Substitutions in an antibody Fv against ribosomal protein bS20

A helical surface that mixes small nonpolar side chains with charges of both signs poses an awkward problem: a binder must cover the nonpolar parts without stranding a charged group away from water. Here that surface belongs to small ribosomal subunit protein bS20 from unclassified Ignavibacteriota, and the binder is an antibody Fv. All structures and binding outcomes are a computer model's predictions, not measurements.

Target sequence: MANHQSSVKRIRQTKKRNLYNREYKKQVRVAVRAVRESTEYATGMDNLSTAIKVLDRASAKGILHKNNVSRRKSRLSKFIKSLKKD

Starting design: VH: QVQLVQSGAEVKKPGASVKLSCKASGYTFTEYYMHWVRQAPGQSLEWLGWIRPKDGKTQYSQKFQDRVTITRDTSARTSYMELSSLRSGDTAVYFCARGRLTRFSVVFNYWGKGTLVTVSS VL: DIQMTQSPDSLAVSLGERATINCKSSQSLLSSSGEINGLAWYQQKPGQPPKVLIYWALIRASGVPDRFSASGSGTDFTLTISSLQAADVAVYYCHQSHSSPYTFGQGTKVEIK

The two are predicted to dock like this:
């Protein structure tokens, strides 16, 4: 009886966590896309800053593993630096 | 820190022109578009146009294309907006705003405080 | 031109309650890549310039409290204030920058009930 109510609570909390994670992963996807669509260095750096903040927050909340976040930040940074004019 | 400092309020008669200024600081002026947006008393915002400071290219809202001219002086880090053939419907607060551009959108993340232009007979 | 229509025009909400503002565009604001909507939400208090709250339909701007959130894609967008505070009394505008001329909604005035 107590185990049944504990199971219902766990299922409800799992659904809430999955929805929260899905919404946050959508924000990550949008922010990363904005970086990849950048064509100018200065505005690209602004978009990169946004993506870094969204990625770091996702790591801090346990939504993404920090090694994943670190790899994405590195790849995005390299892409934006390639837009810099000599 | 990014700042956009706008010129002072103006009172004009119908048929006159007005030229407003927006001085930018805290960023590389030539790397961001400057936008001009107005707001009549009690009404919504209305986009007038943008200028690319690097080369002076502009795009204007078609509604204002015949009357608005947006320019810049890169050495002064200043954009100007001139509106001609003023009428009472042009009474508004005129803002400059720095655009944060992606390929498919612009975000106005920095705004001047606005300049009130009053057109009265 | 893309028309932006907000609903409601004004909204009275008790302190701590949820405020919901809708914005509808006459054309899709979704980029050709299918990922980014050229839609932003602005807050404006009397005598002040607008302040961006949300951009790309989803991303909260720096310094904006977590009680502000947004959703939507294509033509239908929503701004939500999860627990209204006195500081949130303002006019809220949606804005499209998908295509020129960039256009704003008519605004939604949010007041404390």
């Amino acid at each position: 009886m107590a185990n049944h109510q504990s199971s219902v609570k766990r299922i409800r909390q799992t659904k809430k966590r999955n929805l929260y994670n899905r919404e946050y992963k959508k924000q990550v996807r949008v922010a990363v896309r904005a970086v990849r669509e950048s064509t100018e260095y200065a505005t690209g750096m602004d978009n990169l800053s946004t993506a870094i903040k969204v990625l770091d927050r996702a790591s801090a909340k346990g939504i993404l593993h920090k090694n994943n976040v670190s790899r994405r930040k590195s790849r995005l940074s390299k892409f934006i630096k390639s837009l810099k004019k000599d | 820190q990014v700042q956009l400092v706008q010129s002072g309020a103006e009172v004009k008669k119908p048929g006159a022109s007005v030229k407003l200024s927006c001085k930018a600081s805290g960023y590389t002026f030539t790397e961001y578009y400057m936008h001009w947006v107005r707001q009549a008393p009690g009404q919504s915002l209305e986009w007038l146009g943008w200028i690319r400071p690097k080369d002076g290219k502009t795009q204007y809202s078609q509604k204002f294309q015949d009357r608005v001219t947006i320019t810049r002086d890169t050495s002064a880090r200043t954009s100007y907006m001139e509106l001609s053939s003023l009428r009472s419907g042009d009474t508004a607060v005129y803002f400059c705003a720095r655009g944060r551009l992606t390929r498919f959108s612009v975000v106005f993340n920095y705004w001047g405080k606005g300049t009130l232009v009053t057109v009265s007979s | 031109d893309i028309q932006m229509t907000q609903s409601p025009d004004s909204l009275a909400v008790s302190l701590g309650e949820r405020a919901t503002i809708n914005c509808k565009s006459s054309q899709s604001l979704l980029s050709s890549s299918g990922e980014i909507n050229g839609l932003a939400w602005y807050q404006q208090k009397p005598g002040q310039p607008p302040k961006v709250l949300i951009y790309w339909a989803l991303i909260r701007a720096s310094g904006v409290p977590d009680r502000f959130s947004a959703s939507g894609s294509g033509t239908d967008f929503t701004l939500t204030i999860s627990s209204l505070q006195a500081a949130d009394v303002a006019v809220y505008y949606c804005h499209q920058s998908h295509s020129s001329p960039y256009t704003f909604g008519q605004g939604t005035k949010v007041e404390i009930k």

The prefixes H: and L: mark the binder's heavy and light chains, each numbered sequentially, and unprefixed residues belong to the target. Each mutant is compared with the parent, the best design so far.

We first examine L:p.Ser33Gly, in CDR-L1, where the serine hydrogen-bonds to Glu37. Predicted binding is essentially unaffected, and the parent stays. The glycine backbone bonds to Arg33, which may offset the lost hydroxyl. Elsewhere, H:Lys54 is no longer near the like-charged Lys85.

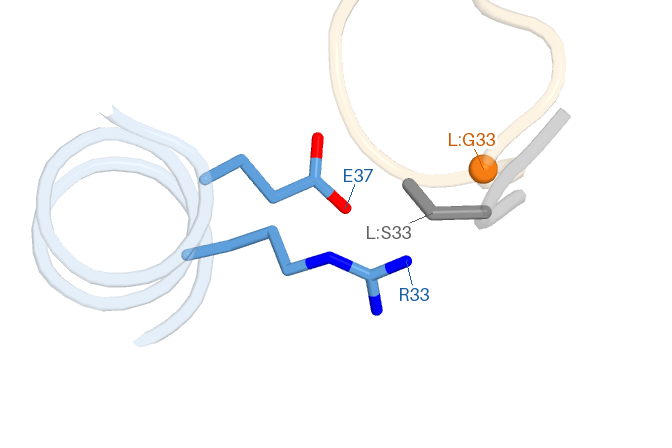
L:p.Ser33Gly beside Arg33 and Glu37, with the old side chain gray, the new residue orange and target residues blue. Throughout, dashed lines are the polar contacts of just the one model drawn; the discussion ignores those that don't recur across predictions.

In CDR-L2, L:p.Leu58Ile replaces a leucine that rests against Lys26. With it, the binder is expected to bind more tightly, and this mutant becomes the parent. Isoleucine keeps Lys26 and adds Gln27 and Val30. The two side chains are isomers, so the gain probably comes from shape: branching nearer the backbone seems to fit this stretch of helix.

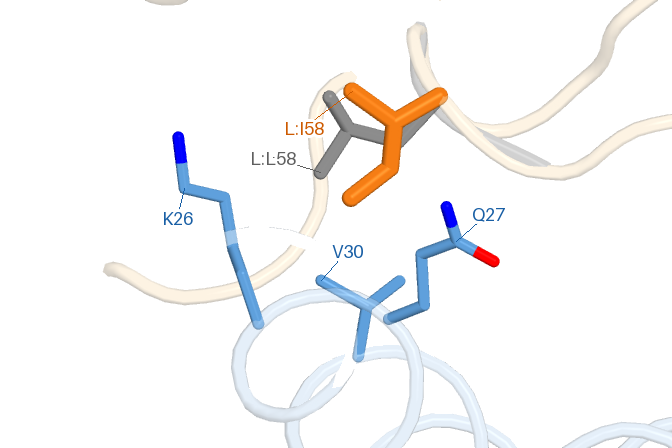
L:p.Leu58Ile with Lys26, Gln27 and Val30.

H:p.Arg100Leu changes a CDR-H3 arginine that lies against Asp46 and hydrogen-bonds to its backbone, as well as to Asn47 and Thr50. Given this substitution, the mutant is expected to fall far short of the parent in binding. Leucine finds no lasting contact, so three polar partners are apparently given up for nothing.

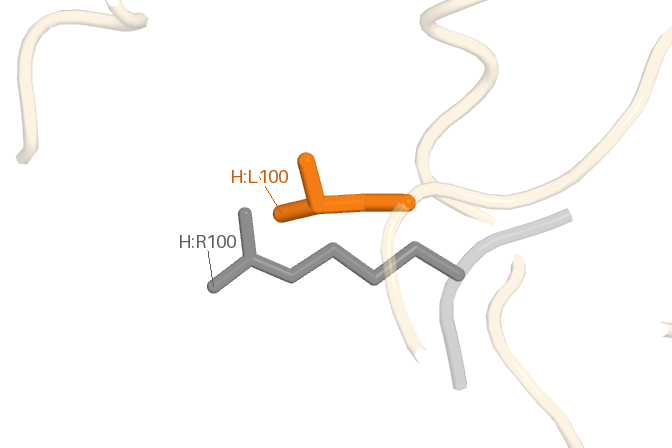
H:p.Arg100Leu, with the parent laid onto the mutant's pose.

Next comes H:p.Tyr32Lys, in CDR-H1, where the tyrosine touches Ala42, Thr43 and Asp46 and hydrogen-bonds to the last. Predicted binding is greatly diminished. Lysine forms a salt bridge with Asp46, but the ring's packing disappears and H:Glu31 leaves Ala42. An ion pair must compete with water, and here it probably cannot repay the lost surface.

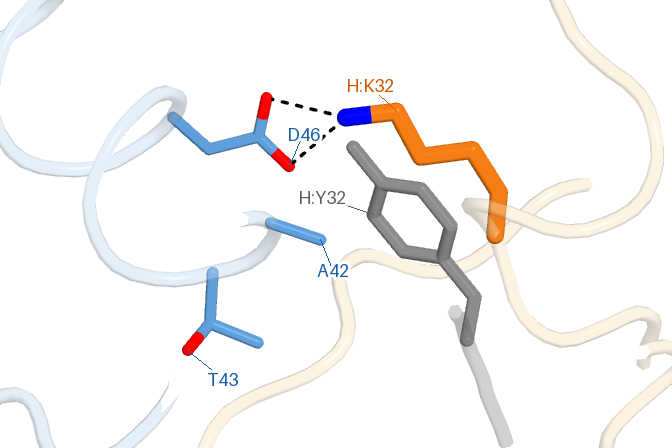
H:p.Tyr32Lys with Ala42, Thr43 and Asp46.

H:p.Lys57Glu + H:p.Arg100Leu alters a CDR-H2 lysine with no stable target contact and again removes the arginine from Asp46, Asn47 and Thr50. With this pair, the binder is expected to bind less tightly. H:Glu57 also lacks a steady partner, while H:Leu100 now leans on Asp46 without hydrogen bonds. The loss is milder than with leucine alone, though the contacts do not show how the glutamate brings that about.

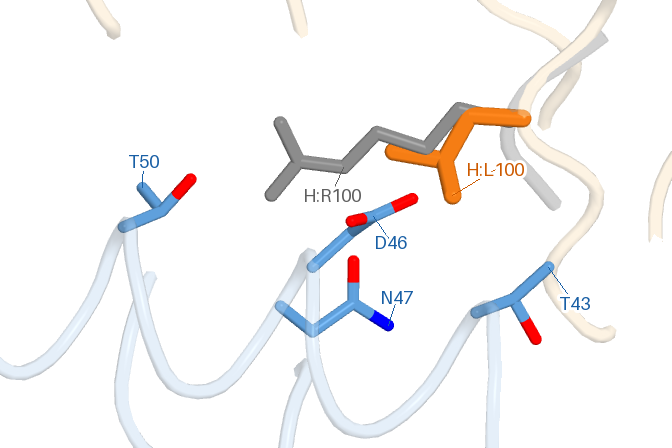
H:p.Arg100Leu with Thr43, Asp46, Asn47 and Thr50.

H:p.Arg100Glu reverses the charge of that same hydrogen-bonding arginine. This mutant is expected to fall short of the parent in binding. Glutamate touches Asp46 but brings two negative charges together. Repulsion and the missing hydrogen bonds likely outweigh the packing that remains.

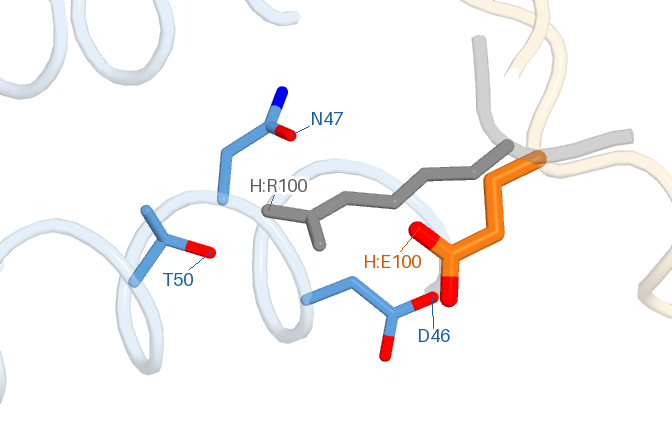
H:p.Arg100Glu with Asp46, Asn47 and Thr50.

Now consider H:p.Arg100Pro + L:p.Glu35Asp, which replaces the arginine at Asp46, Asn47 and Thr50 along with a CDR-L1 glutamate that touches Arg33. Predicted binding is enhanced, and both substitutions pass into the new parent. L:Asp35 lies against Arg29 and Arg33 and forms salt bridges with both. H:Pro100 settles on Thr43, H:Leu101 gains Glu40, and H:Phe104 leaves Glu37. The shorter acid may place its carboxylate better between the arginines, while proline, which restricts the backbone, may hold CDR-H3 in a shape that manages without the old hydrogen bonds. Since they arrive together, neither can be given the credit alone.

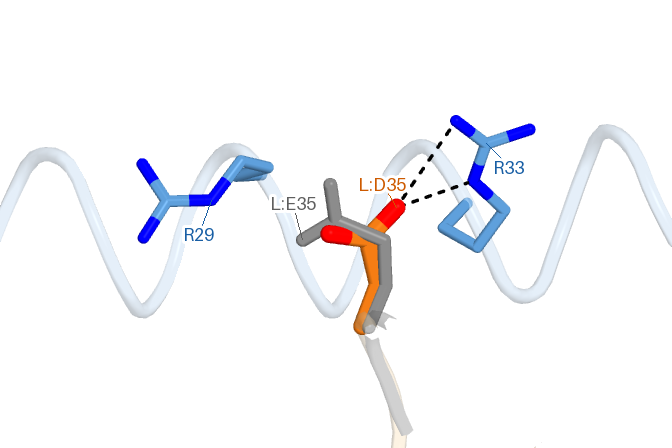
L:p.Glu35Asp with Arg29 and Arg33.

H:p.Leu101Lys changes the neighboring leucine, which touches Glu40 and bonds through its backbone to Thr43. With lysine, the binder is expected to bind much less tightly. The pose shifts, and this residue's packing and backbone bond move to Asp46. H:Thr102 meets Ala42, L:Trp56 meets Thr50 and L:Ile59 meets Val54, but H:Glu31 and H:Tyr32 both lose Ala42, and the tyrosine loses its bond to Asp46. Dislodging CDR-H1 plausibly costs more than the new contacts return.

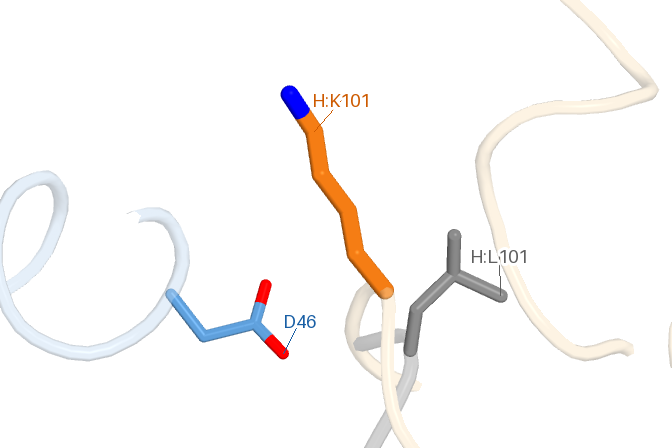
H:p.Leu101Lys with Asp46, the parent laid onto the mutant's pose.

L:p.Arg60Leu removes a CDR-L2 positive charge that sits near Arg57. Given this change, the mutant is expected to roughly equal the parent in binding, and it is not kept. Leucine makes no persistent contact. The like-charge pairing is gone, but it may have cost little, since water screens exposed charges well.

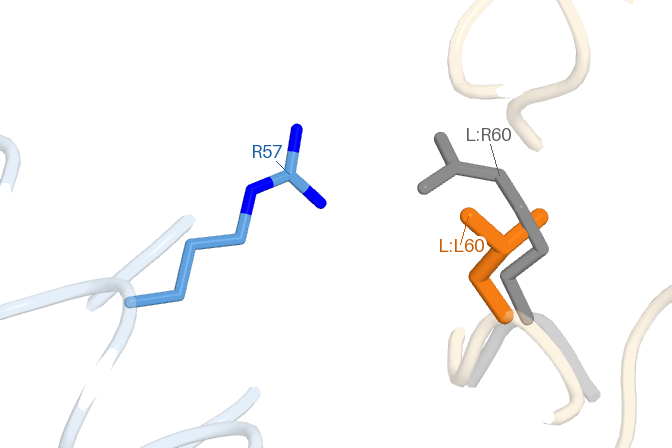
L:p.Arg60Leu with Arg57.

Here L:p.Ile36Leu + L:p.Tyr55His is examined. The CDR-L1 isoleucine covers Arg33 and Ala34, and the framework tyrosine both touches and hydrogen-bonds to Thr50. Modelled binding is diminished. Leucine keeps Arg33 but trades Ala34 for Val30, while histidine only grazes Thr50. The smaller ring may lack the reach of tyrosine, though either substitution could be responsible.

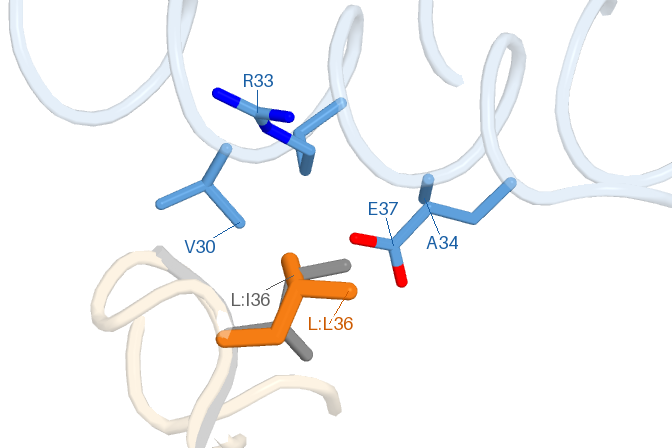
L:p.Ile36Leu with Val30, Arg33, Ala34 and Glu37.

L:p.Ser33Glu replaces the serine that, in this parent, touches Arg33 and bonds to Glu37. With it, the binder is expected to bind far less tightly. No reliable pose emerges, so new contacts cannot be read. Since glycine was tolerated in the starting design, added bulk or a negative charge beside Glu37 is a likelier cause than the missing hydroxyl.

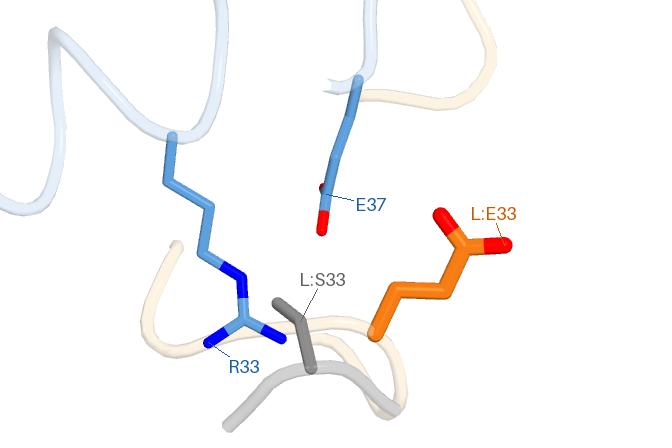
L:p.Ser33Glu with Arg33 and Glu37.

H:p.Glu31Gln + L:p.Ile36Arg alters the glutamate on Ala42 and the isoleucine on Arg33 and Ala34. Given both, the mutant is expected to trail the parent badly in binding. The model cannot place it with confidence. A long cation beside Arg33 is a reasonable suspect, but its effect cannot be separated from the glutamine's.

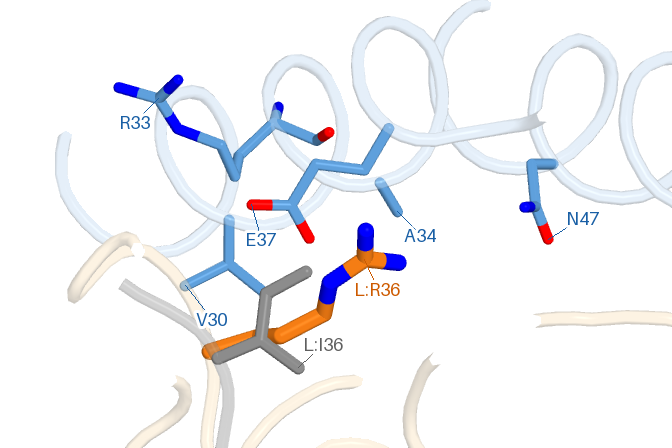
L:p.Ile36Arg laid onto the parent's pose, with Val30, Arg33, Ala34, Glu37 and Asn47.

We turn to L:p.Ser62Pro, at a CDR-L2 serine that only brushes Lys53. Computed binding is about unchanged, and the parent stays. Proline makes the same glancing contact, which suggests that this position at the rim contributes little.

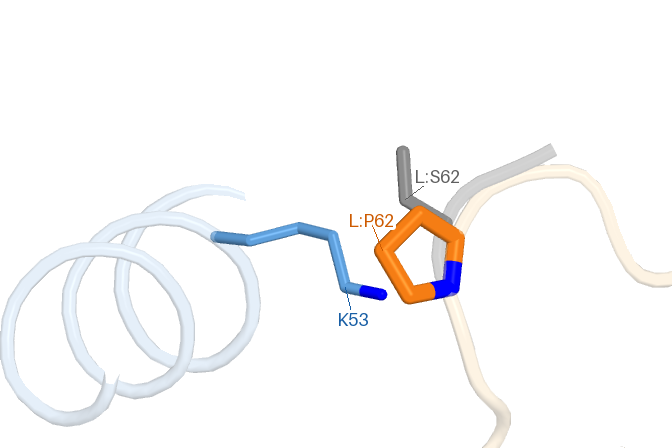
L:p.Ser62Pro with Lys53.

L:p.Asp35Gly removes the side chain that bridges Arg29 and Arg33. With glycine, the binder is expected to hold the target much more weakly. Its pose is uncertain. Loss of both salt bridges is the simplest explanation, and a more flexible loop may add to the cost.

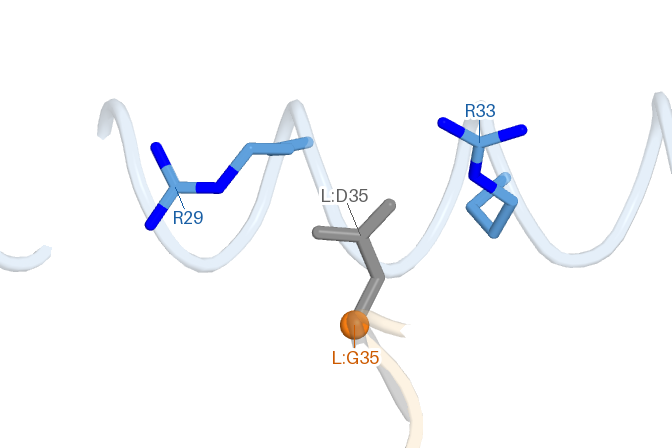
L:p.Asp35Gly laid onto the parent's pose, with Arg29 and Arg33.

L:p.Trp56Phe + L:p.Ile59Val shortens two CDR-L2 residues: the tryptophan over Val30, Ala34 and Asn47, and the isoleucine against Gln27 and Val30. This mutant is expected to fall well below the parent in binding. No dependable complex is found. Both substitutions preserve hydrophobic character, but the smaller side chains may leave gaps around Val30. Their separate shares are unknown.

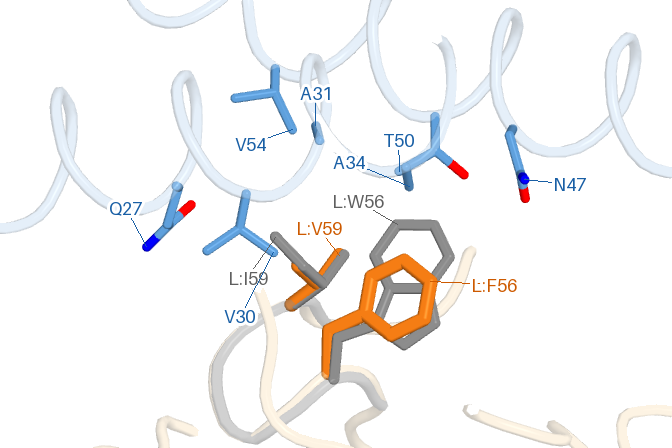
L:p.Trp56Phe + L:p.Ile59Val laid onto the parent's pose, with target residues including Gln27, Val30, Ala34 and Asn47.

Here we examine L:p.Ile36Leu + L:p.Ile58Leu, which changes one isoleucine on Arg33 and Ala34 and another on Lys26, Gln27 and Val30. Predicted binding is sharply diminished, and the pose is unresolved. The second substitution undoes an earlier gain, and the first has already appeared in a pair predicted to bind more weakly. Branching near the backbone may suit both sites, although L:Ile36 has not been changed alone.

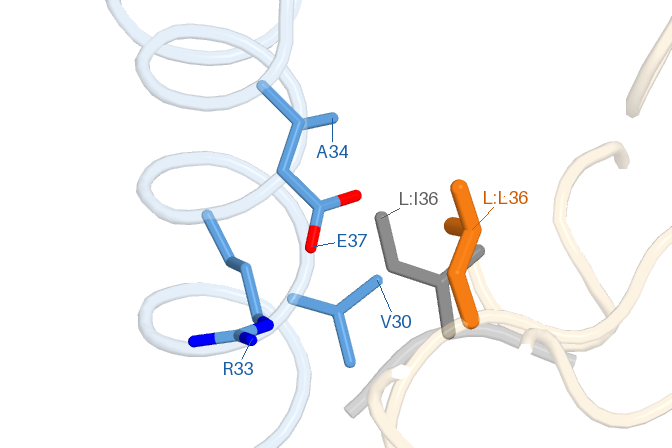
L:p.Ile36Leu with Val30, Arg33, Ala34 and Glu37.

L:p.Asp35Ser puts a neutral hydroxyl in place of the carboxylate paired with Arg29 and Arg33. Given serine, the mutant is expected to fall far short of the parent in binding. It touches and hydrogen-bonds to Arg33, but loses Arg29 and both salt bridges. Read alongside the glycine result, this suggests that the site calls for a negative charge and that polarity alone is not enough.

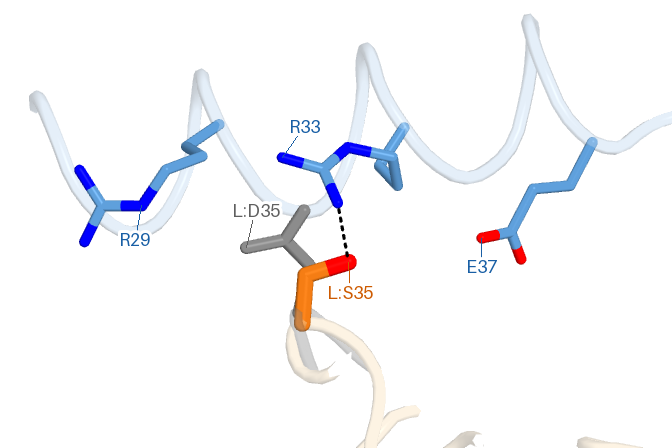
L:p.Asp35Ser with Arg29, Arg33 and Glu37.

The best design overall carries H:p.Arg100Pro + L:p.Glu35Asp + L:p.Leu58Ile. It is predicted to bind far better than the starting design, and its interface is modelled with confidence.

Final design: VH: QVQLVQSGAEVKKPGASVKLSCKASGYTFTEYYMHWVRQAPGQSLEWLGWIRPKDGKTQYSQKFQDRVTITRDTSARTSYMELSSLRSGDTAVYFCARGPLTRFSVVFNYWGKGTLVTVSS VL: DIQMTQSPDSLAVSLGERATINCKSSQSLLSSSGDINGLAWYQQKPGQPPKVLIYWAIIRASGVPDRFSASGSGTDFTLTISSLQAADVAVYYCHQSHSSPYTFGQGTKVEIK

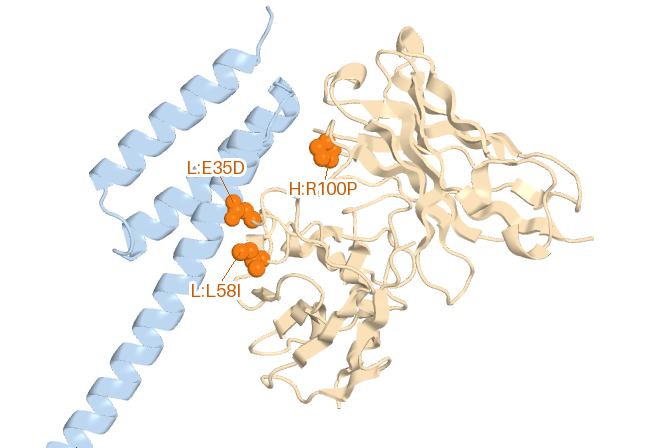
The final complex, with the target pale blue, the binder pale orange and side chains that differ from the start as orange spheres.

On the light chain, the predictions favor a short acid at L:35, facing Arg29 and Arg33, next to a closely fitted hydrophobic patch. L:Ile36, L:Trp56, L:Ile58 and L:Ile59 form that patch over the helix from Lys26 to Ala34, and L:Tyr55 reaches Thr50. Of these five, only L:Ile58 is supported by a single substitution, and the evidence for the rest comes from pairs. A small neutral residue suits L:33, while L:60 and L:62 appear tolerant.

On the heavy chain, they favor H:Tyr32 against Ala42 and Asp46, H:Leu101 against Glu40 and, at least in company with L:Asp35, H:Pro100 against Thr43. They disfavor leucine or glutamate at H:100, a neutral residue at L:35, glutamate at L:33, shrinking the hydrophobic patch, and exchanging a well-packed side chain for lysine merely because a target acid lies nearby.